# Shaping a minibinder against a Fusobacterium histidine kinase domain-containing protein

Target sequence: MNNFDEEINKIKIFIPSFLEGLSTVRAMIRVYLREHNISKLDEIQLLSVVDELTTNAVEHAYSDSQGEIEVVLNYYNNTIFLTVEDFGRGFDESLDSKEDGGFGLSIARKLVDVFEIEKKRKGTIIKVEKKIKEAV

Starting binder sequence: SLTAEAEEVVQRVREVAGADRAPKVAKIFQLYLDYVAASKLPAEYRRNAERVGRFAQIVLDRLQ

Computed backbone of the complex, before any changes:
């Protein structure tokens, strides 16, 4: 068990629920990914996952409420761990299950190795894991 | 470079967030810096968080 690996690369970003802030989150995560020499393909795919999850979280909190979104990113054992948590309305699985009305989660499901949704009394946590290769 | 990336973010904030939302965007970076500053981990274990923090600091300096 190696607690240092789980802590050494962990970052946490707090976002107000508004769309204009998402580009700043993306920029911070891009800086993070480049420090780890991740391939350009993995970077593009991971940023697409980030965009999809954060947009989804903003859209969950968009209707008449303001809230914060917490993004946790970690990297160890050649795996990126990404968690996006909101504290607004709970996740509506019926909306997600409709491919034609998809809320952007279909890309994340295709690009990651683990995809989990956890409902809370107030809000939703989406957890993803993606195994990556370091840039050659 | 971190400076070039920070300048792009600053330009985007000024163009799209407007006066009403610029403080909210700046707060994202401030909260991150507070998170880094609160870390109790030894310095060698905070290197990655501090590099992202340096980026955030450059953005905040430019948003004034």
């Amino acid at each position: 068990m190696n607690n240092f690996d789980e802590e050494i690369n962990k970052i946490k970003i707090f976002i107000p629920s508004f769309l204009e802030g998402l580009s700043t989150v993306r920029a911070m995560i891009r800086v993070y990914l480049r420090e780890h020499n991740i391939s350009k393909l993995d970077e593009i795919q991971l940023l697409s996952v980030v965009d999809e999850l954060t947009t989804n979280a903003v859209e969950h909190a968009y209707s008449d409420s303001q809230g914060e979104i917490e993004v946790v990113l970690n990297y160890y054992n050649n795996t990126i761990f990404l968690t996006v948590e909101d504290f607004g309305r709970g996740f509506d699985e019926s909306l997600d299950s409709k491919e034609d009305g998809g809320f952007g989660l279909s890309i994340a499901r295709k690009l990651v190795d683990v995809f989990e949704i956890e409902k809370k009394r107030k809000g939703t946590i989406i957890k993803v894991e993606k195994k990556i290769k370091e840039a050659v | 470079s971190l400076t070039a990336e920070a300048e792009e973010v600053v330009q985007r904030v000024r163009e799209v967030a407007g006066a009403d939302r610029a403080p909210k965007v700046a707060k994202i970076f401030q909260l991150y810096l507070d998170y880094v500053a609160a870390s109790k981990l030894p310095a060698e274990y905070r290197r990655n968080a501090e590099r992202v923090g340096r980026f955030a600091q450059i953005v905040l300096d430019r948003l004034q």

The site on the target spans strands carrying I11 to P16, loop residues such as F4 and F18, and a helical face where A27, M28 and V31 lie among the charged E20, R30, R34 and E35. The binder has 64 residues and three helices. All structures and binding outcomes here come from computation, not from measurement.

## 1. L41R

Problem: What does L41R, which puts a positive charge in a binder loop, do to the starting design?

Solution: Predicted binding is about the same, and the starting design stays. Leucine rests against target E7, whereas arginine hydrogen-bonds to its backbone. Binder Y35 meanwhile loses its hydrogen bond to the backbone of target K10, so gain and loss may cancel.

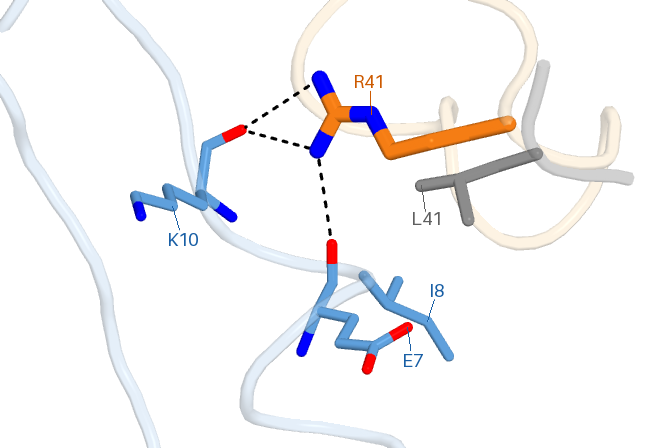
L41R beside target E7, I8 and K10, with the old side chain gray, the new one orange and target residues blue. The close-ups each come from a single predicted structure, whose polar contacts are dashed; a bond that most other predictions lack is treated as absent in the text.

## 2. R21L + Y32M

Problem: How does the binder fare with R21L + Y32M, in a loop and helix 2 respectively?

Solution: It is a far poorer predicted binder. R21 had formed a salt bridge with target E20, and binder Y32 had lain against target K12 and M28. The variant cannot be placed reliably on the target, and either loss could be responsible.

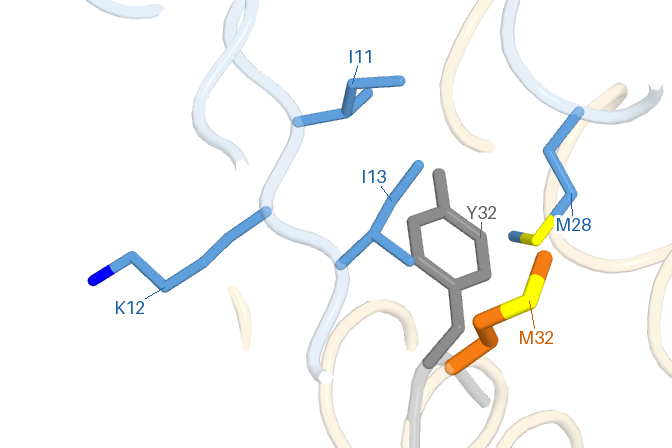
Y32M laid onto the earlier pose, with target I11, K12, I13 and M28.

## 3. I28V + F55Q

Problem: What follows from I28V + F55Q, a shorter side chain in helix 2 and a polar one in helix 3?

Solution: Predicted binding is much weaker, and no dependable complex emerges. Binder I28 had fitted against target I15, P16, F18 and G21, while F55 had covered target A27, M28 and V31. Both replacements plausibly reduce hydrophobic burial, but their effects cannot be separated.

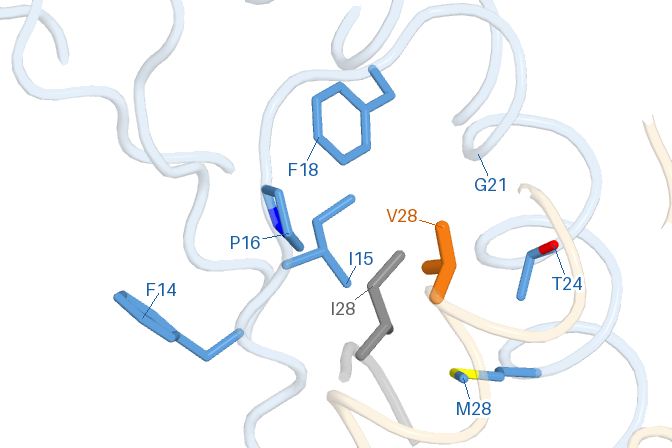
I28V among target residues including I15, P16, F18 and G21.

## 4. Y35W

Problem: Y35W enlarges an aromatic side chain in helix 2. What is the result?

Solution: The variant comes out far ahead in the prediction and becomes the best design so far. Tryptophan gives up tyrosine's hydrogen bond to the backbone of target K10, keeps target I11 and K12, and reaches F14. Its broader ring probably buries more of the strand. Elsewhere, binder E5 gains contact with target V31, and binder L41 with target F4.

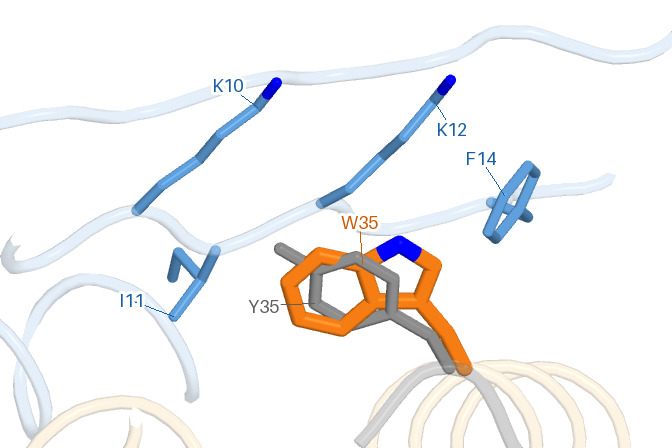
Y35W beside target K10, I11, K12 and F14.

## 5. E5S + K24R

Problem: With W35 carried forward, what comes of E5S + K24R, in helices 1 and 2?

Solution: The pair is predicted to diminish binding. Binder E5 had bridged to target R30 and R34 and touched V31, while serine holds no lasting contact. R24 lies on target F18 as lysine did. The lost charge pairs seem the likelier cause, despite a new one between binder R47 and target E35.

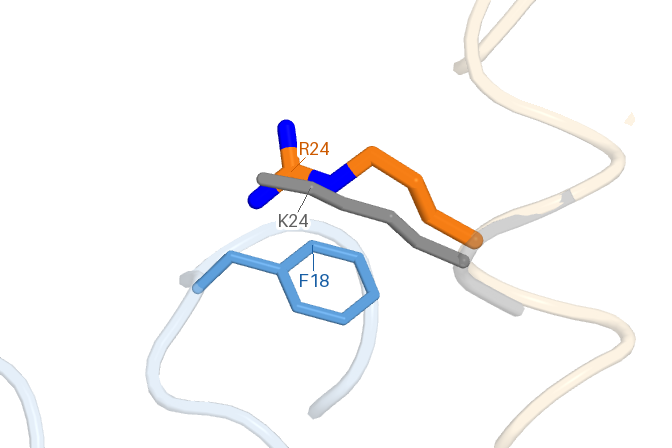
K24R next to target F18.

## 6. I28L + W35D

Problem: How does helix 2 respond to I28L + W35D?

Solution: The variant is far less likely to bind, by the model, and has no trustworthy placement. Aspartate removes the ring that covered target I11, K12 and F14. Leucine shifts the branch of a side chain nestled among target I15, P16, F18, G21 and T24. Either change might spoil the fit.

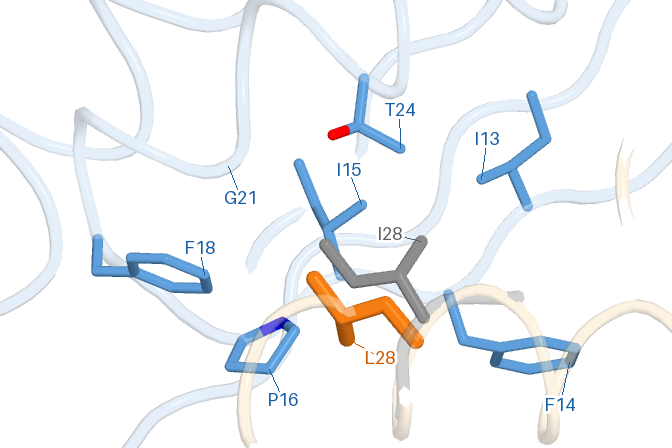
I28L laid onto the earlier pose, near target I15, P16, F18, G21 and T24.

## 7. E5V

Problem: What if E5V alone makes this helix 1 position hydrophobic?

Solution: Predicted binding is weaker. Valine only grazes target V31 and cannot pair with target R30 or R34. Together with the serine variant, this suggests that glutamate's charge and reach suit this basic patch.

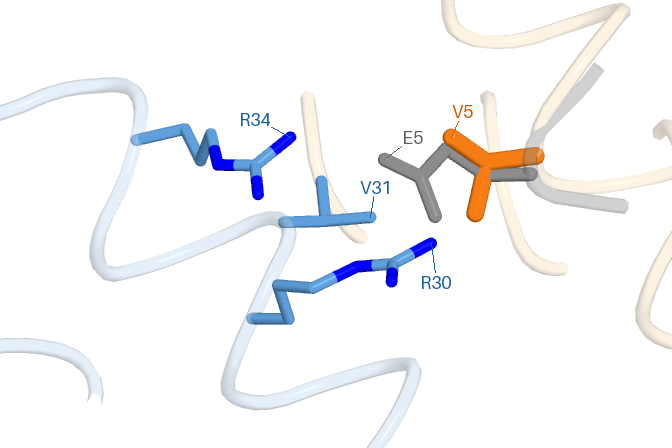
E5V facing target R30, V31 and R34.

## 8. E5S + L41Q

Problem: Where does E5S + L41Q, with neutral polar residues in helix 1 and a loop, leave the design?

Solution: It comes out behind in the prediction. Glutamine adds hydrogen bonds to target E7 but lacks leucine's contact with target F4, and binder I28 slips away from target I15. Serine again forfeits the bridges to target R30 and R34, a loss the new bonds apparently do not repay.

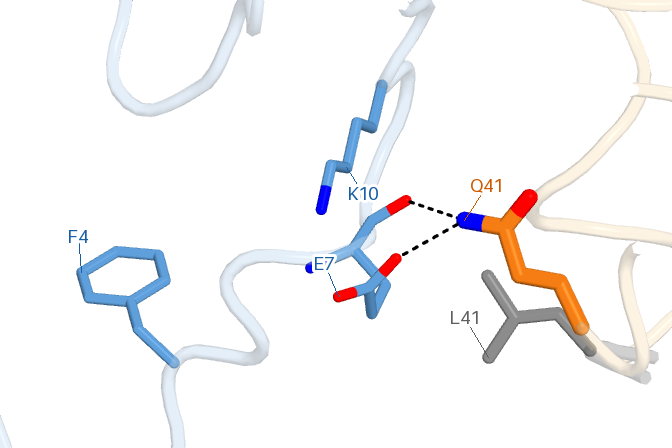
L41Q beside target F4, E7 and K10.

## 9. E8F + F29D

Problem: E8F + F29D adds a ring to helix 1 and an acid to helix 2. What happens?

Solution: This is a much poorer predicted binder, with no settled position on the target. Binder E8 had paired with target R30, and F29 had pressed on target T24 and M28. Burying aspartate there is probably costly, though the missing salt bridge may also contribute.

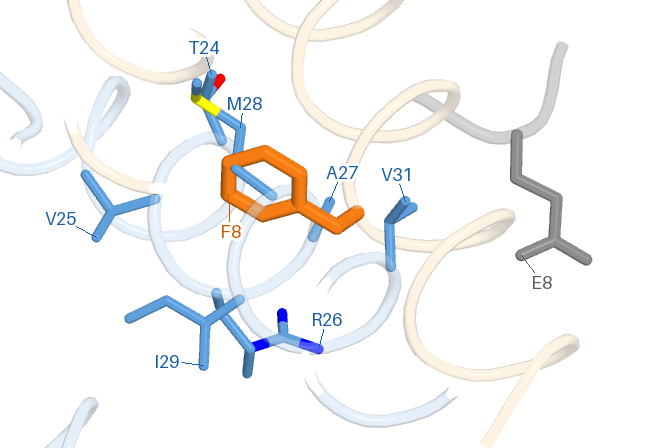
E8F laid onto the earlier pose, near target T24, A27, M28 and V31.

## 10. E8I + I28L

Problem: What is the effect of E8I + I28L, in helices 1 and 2?

Solution: Predicted binding is far weaker, and the arrangement of the complex is uncertain. Isoleucine cannot preserve E8's bridge to target R30. I28L now appears in two large setbacks, hinting that the surface around target P16 and F18 prefers isoleucine's shape, although neither variant isolates it.

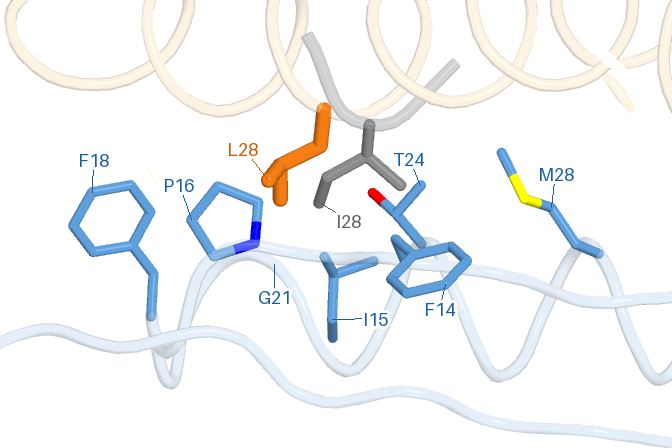
I28L among target residues including I15, P16, F18 and T24.

## 11. R21K + N48S

Problem: How does R21K + N48S compare, keeping a loop residue basic and a helix 3 residue polar?

Solution: The pair is predicted to boost binding, and both replacements join the best design so far. Lysine retains the salt bridge to target E20 and also lies against E20 and F18. Serine keeps contact with target Y32 and the hydrogen bond to H36, though here it lacks asparagine's bond to N9. Lysine's added packing may help, but the credit cannot be divided.

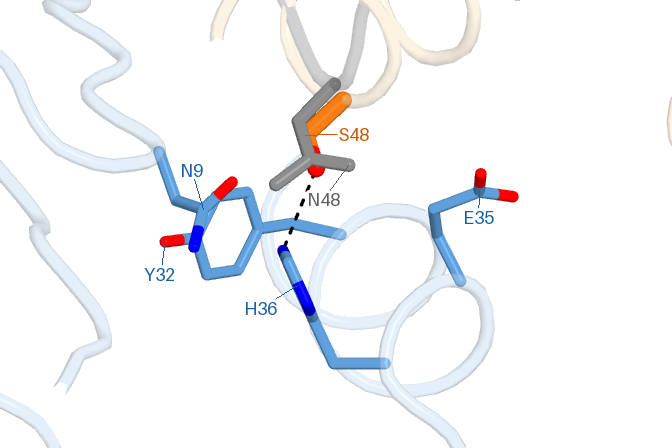
N48S beside target N9, Y32, E35 and H36.

## 12. P42N + R51M

Problem: What does P42N + R51M, in a loop and helix 3, do to this updated design?

Solution: The prediction is essentially level, so neither is kept. Position 42 has no lasting target contact with either residue. Methionine loses arginine's salt bridge to target E35 but touches both E35 and V31, perhaps an even trade.

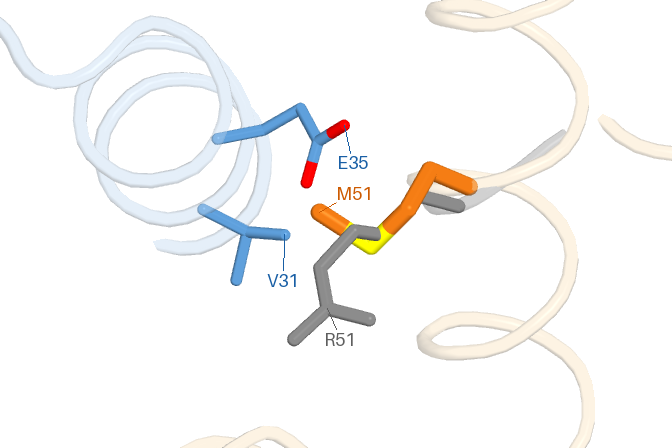
R51M facing target V31 and E35.

## 13. K24L

Problem: What happens when K24L removes a charge from helix 2?

Solution: Predicted binding hardly moves, and the replacement is not adopted. Leucine sits on target F18 just as lysine does, suggesting that the ring mainly uses the hydrocarbon part of either side chain. Binder V16 also meets target E20, without evident benefit.

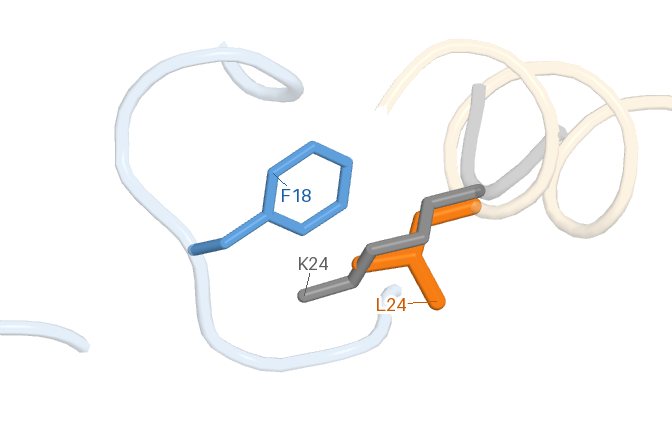
K24L next to target F18.

## 14. V9A + K24L

Problem: And what of V9A + K24L, which also trims a side chain in helix 1?

Solution: This is a better predicted binder and becomes the best design so far. L24 stays on target F18, and alanine, like valine, only brushes target A27. Binder V16 gains target E20, and binder Y32 gains target I13. Since K24L alone is neutral, V9A seems to matter, by itself or in combination. Its own contacts do not explain why.

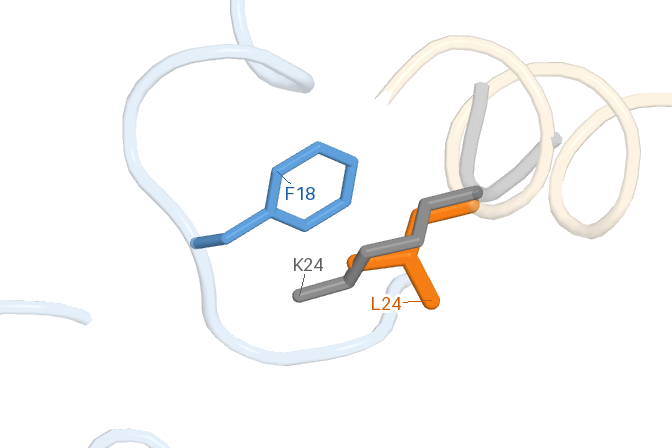
K24L, made here alongside V9A, beside target F18.

## 15. L24E + W35D

Problem: With A9 and L24 now in place, how do two acids in helix 2, L24E + W35D, fare?

Solution: The variant is less likely to bind, by the model. Glutamate still leans on target F18, but aspartate scarcely reaches target K12, where tryptophan had spanned I11, K12 and F14. Binder Y32 also loses target I11. Uncovering the strand probably outweighs the bridges gained from binder E5 and E8 to target R30.

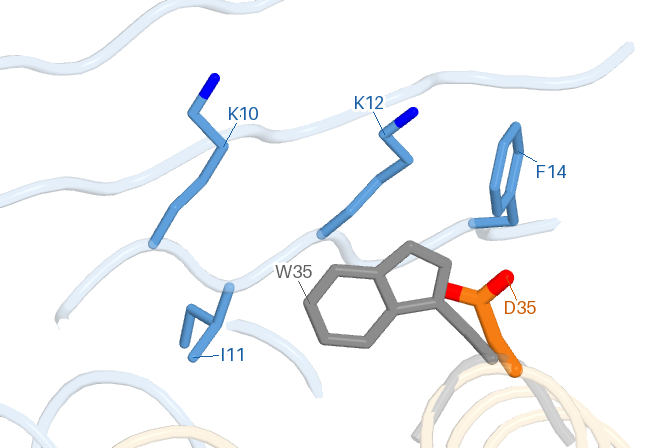
W35D beside target K10, I11, K12 and F14.

## 16. L24E + Y32W

Problem: What results from L24E + Y32W, an acid and a larger ring in helix 2?

Solution: The variant falls far behind in the prediction and finds no reliable docking. Binder Y32 had fitted among target I11, K12, I13 and M28. Because the previous variant still docks with L24E, suspicion falls on tryptophan, which may be too bulky for this space between strand and helix.

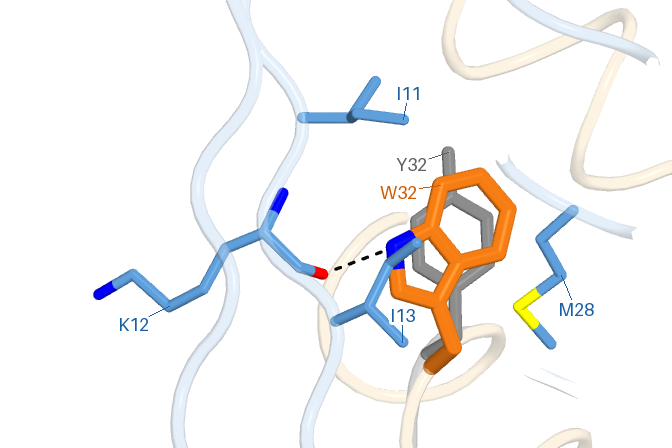
Y32W among target I11, K12, I13 and M28.

## 17. A17R

Problem: How does the design take A17R, a long basic side chain in helix 1?

Solution: The replacement is predicted to diminish binding greatly. Alanine had only skimmed target E20. Arginine might seem a natural partner for that acid, yet it makes no stable target contact and the binder sits differently. The original arrangement may lack room for it.

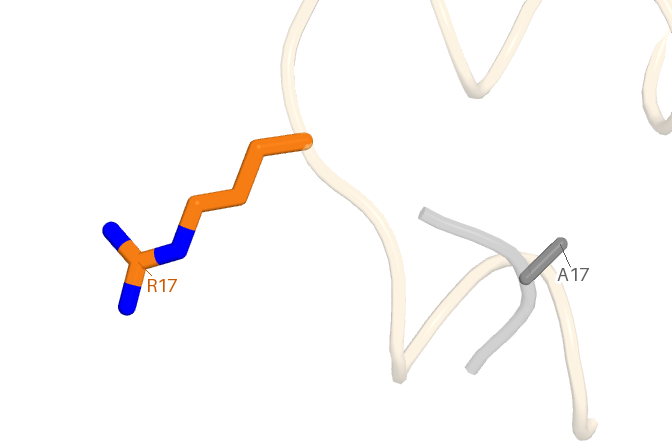
A17R with the old binder laid onto the new pose, where no target residue is close enough to draw.

## 18. F55N

Problem: What does F55N, exchanging a ring for an amide in helix 3, do alone?

Solution: Predicted binding is much weaker, with no convincing bound arrangement. Asparagine is probably too small and polar to cover target A27, M28 and V31 as phenylalanine does. This agrees with the variant containing F55Q, and here the position is isolated.

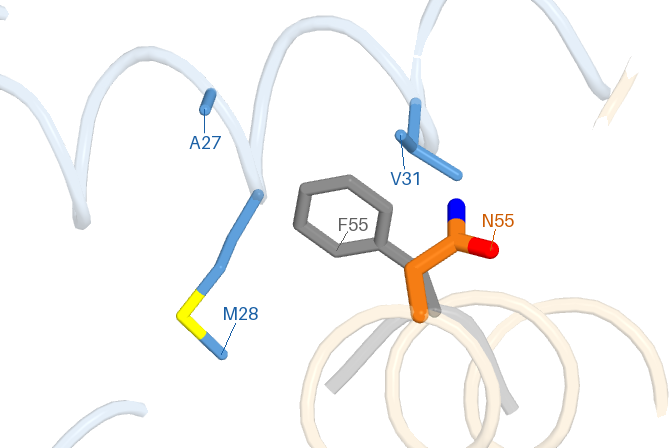
F55N laid onto the earlier pose, with target A27, M28 and V31.

## 19. R51Y

Problem: What follows when R51Y puts an aromatic ring in helix 3?

Solution: The variant is a poorer predicted binder. Tyrosine touches target V31 and E35 but loses the salt bridge. Methionine makes that same trade without penalty, so charge alone is an unlikely explanation. The rigid ring may nudge the interface, since binder K21 loses target F18 and binder V25 loses target T24.

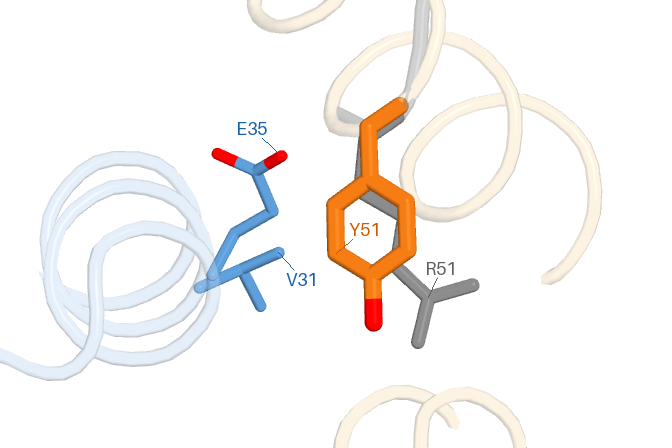
R51Y facing target V31 and E35.

## What this target wants from a binder

The best design overall is variant 14, carrying V9A + R21K + K24L + Y35W + N48S. It is a far better predicted binder than the start, and its interface is modelled with confidence.

Final binder sequence: SLTAEAEEAVQRVREVAGADKAPLVAKIFQLYLDWVAASKLPAEYRRSAERVGRFAQIVLDRLQ

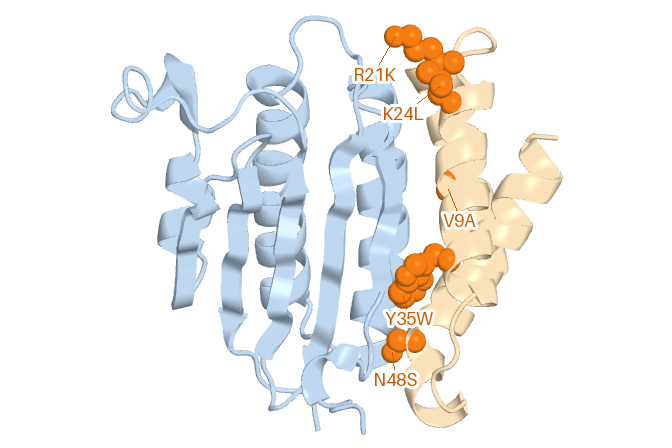
The whole final complex, with the target pale blue, the binder pale orange and side chains that differ from the start as orange spheres.

The predictions favor a closely fitted hydrophobic center. The clearest evidence is for tryptophan at binder position 35, across target I11, K12 and F14, and phenylalanine at 55, over target A27, M28 and V31. Between them, binder I28, F29 and Y32 appear worth preserving, although they are only changed in paired replacements.

Around this center, the predictions favor complementary charges: glutamate at binder position 5 near target R30 and R34, and lysine at 21 near target E20. That lysine arrives together with serine at 48, which hydrogen-bonds to target N9 and H36 in the final model. Alanine at binder position 9 is favored alongside leucine at 24, while position 51 accepts the flexible arginine or methionine more readily than tyrosine.

The predictions argue against putting small polar or acidic residues in place of the central rings, removing the acid at binder position 5, or placing arginine at 17. Even conservative exchanges at 28 and 32 deserve caution, since shape seems to count there as much as hydrophobicity.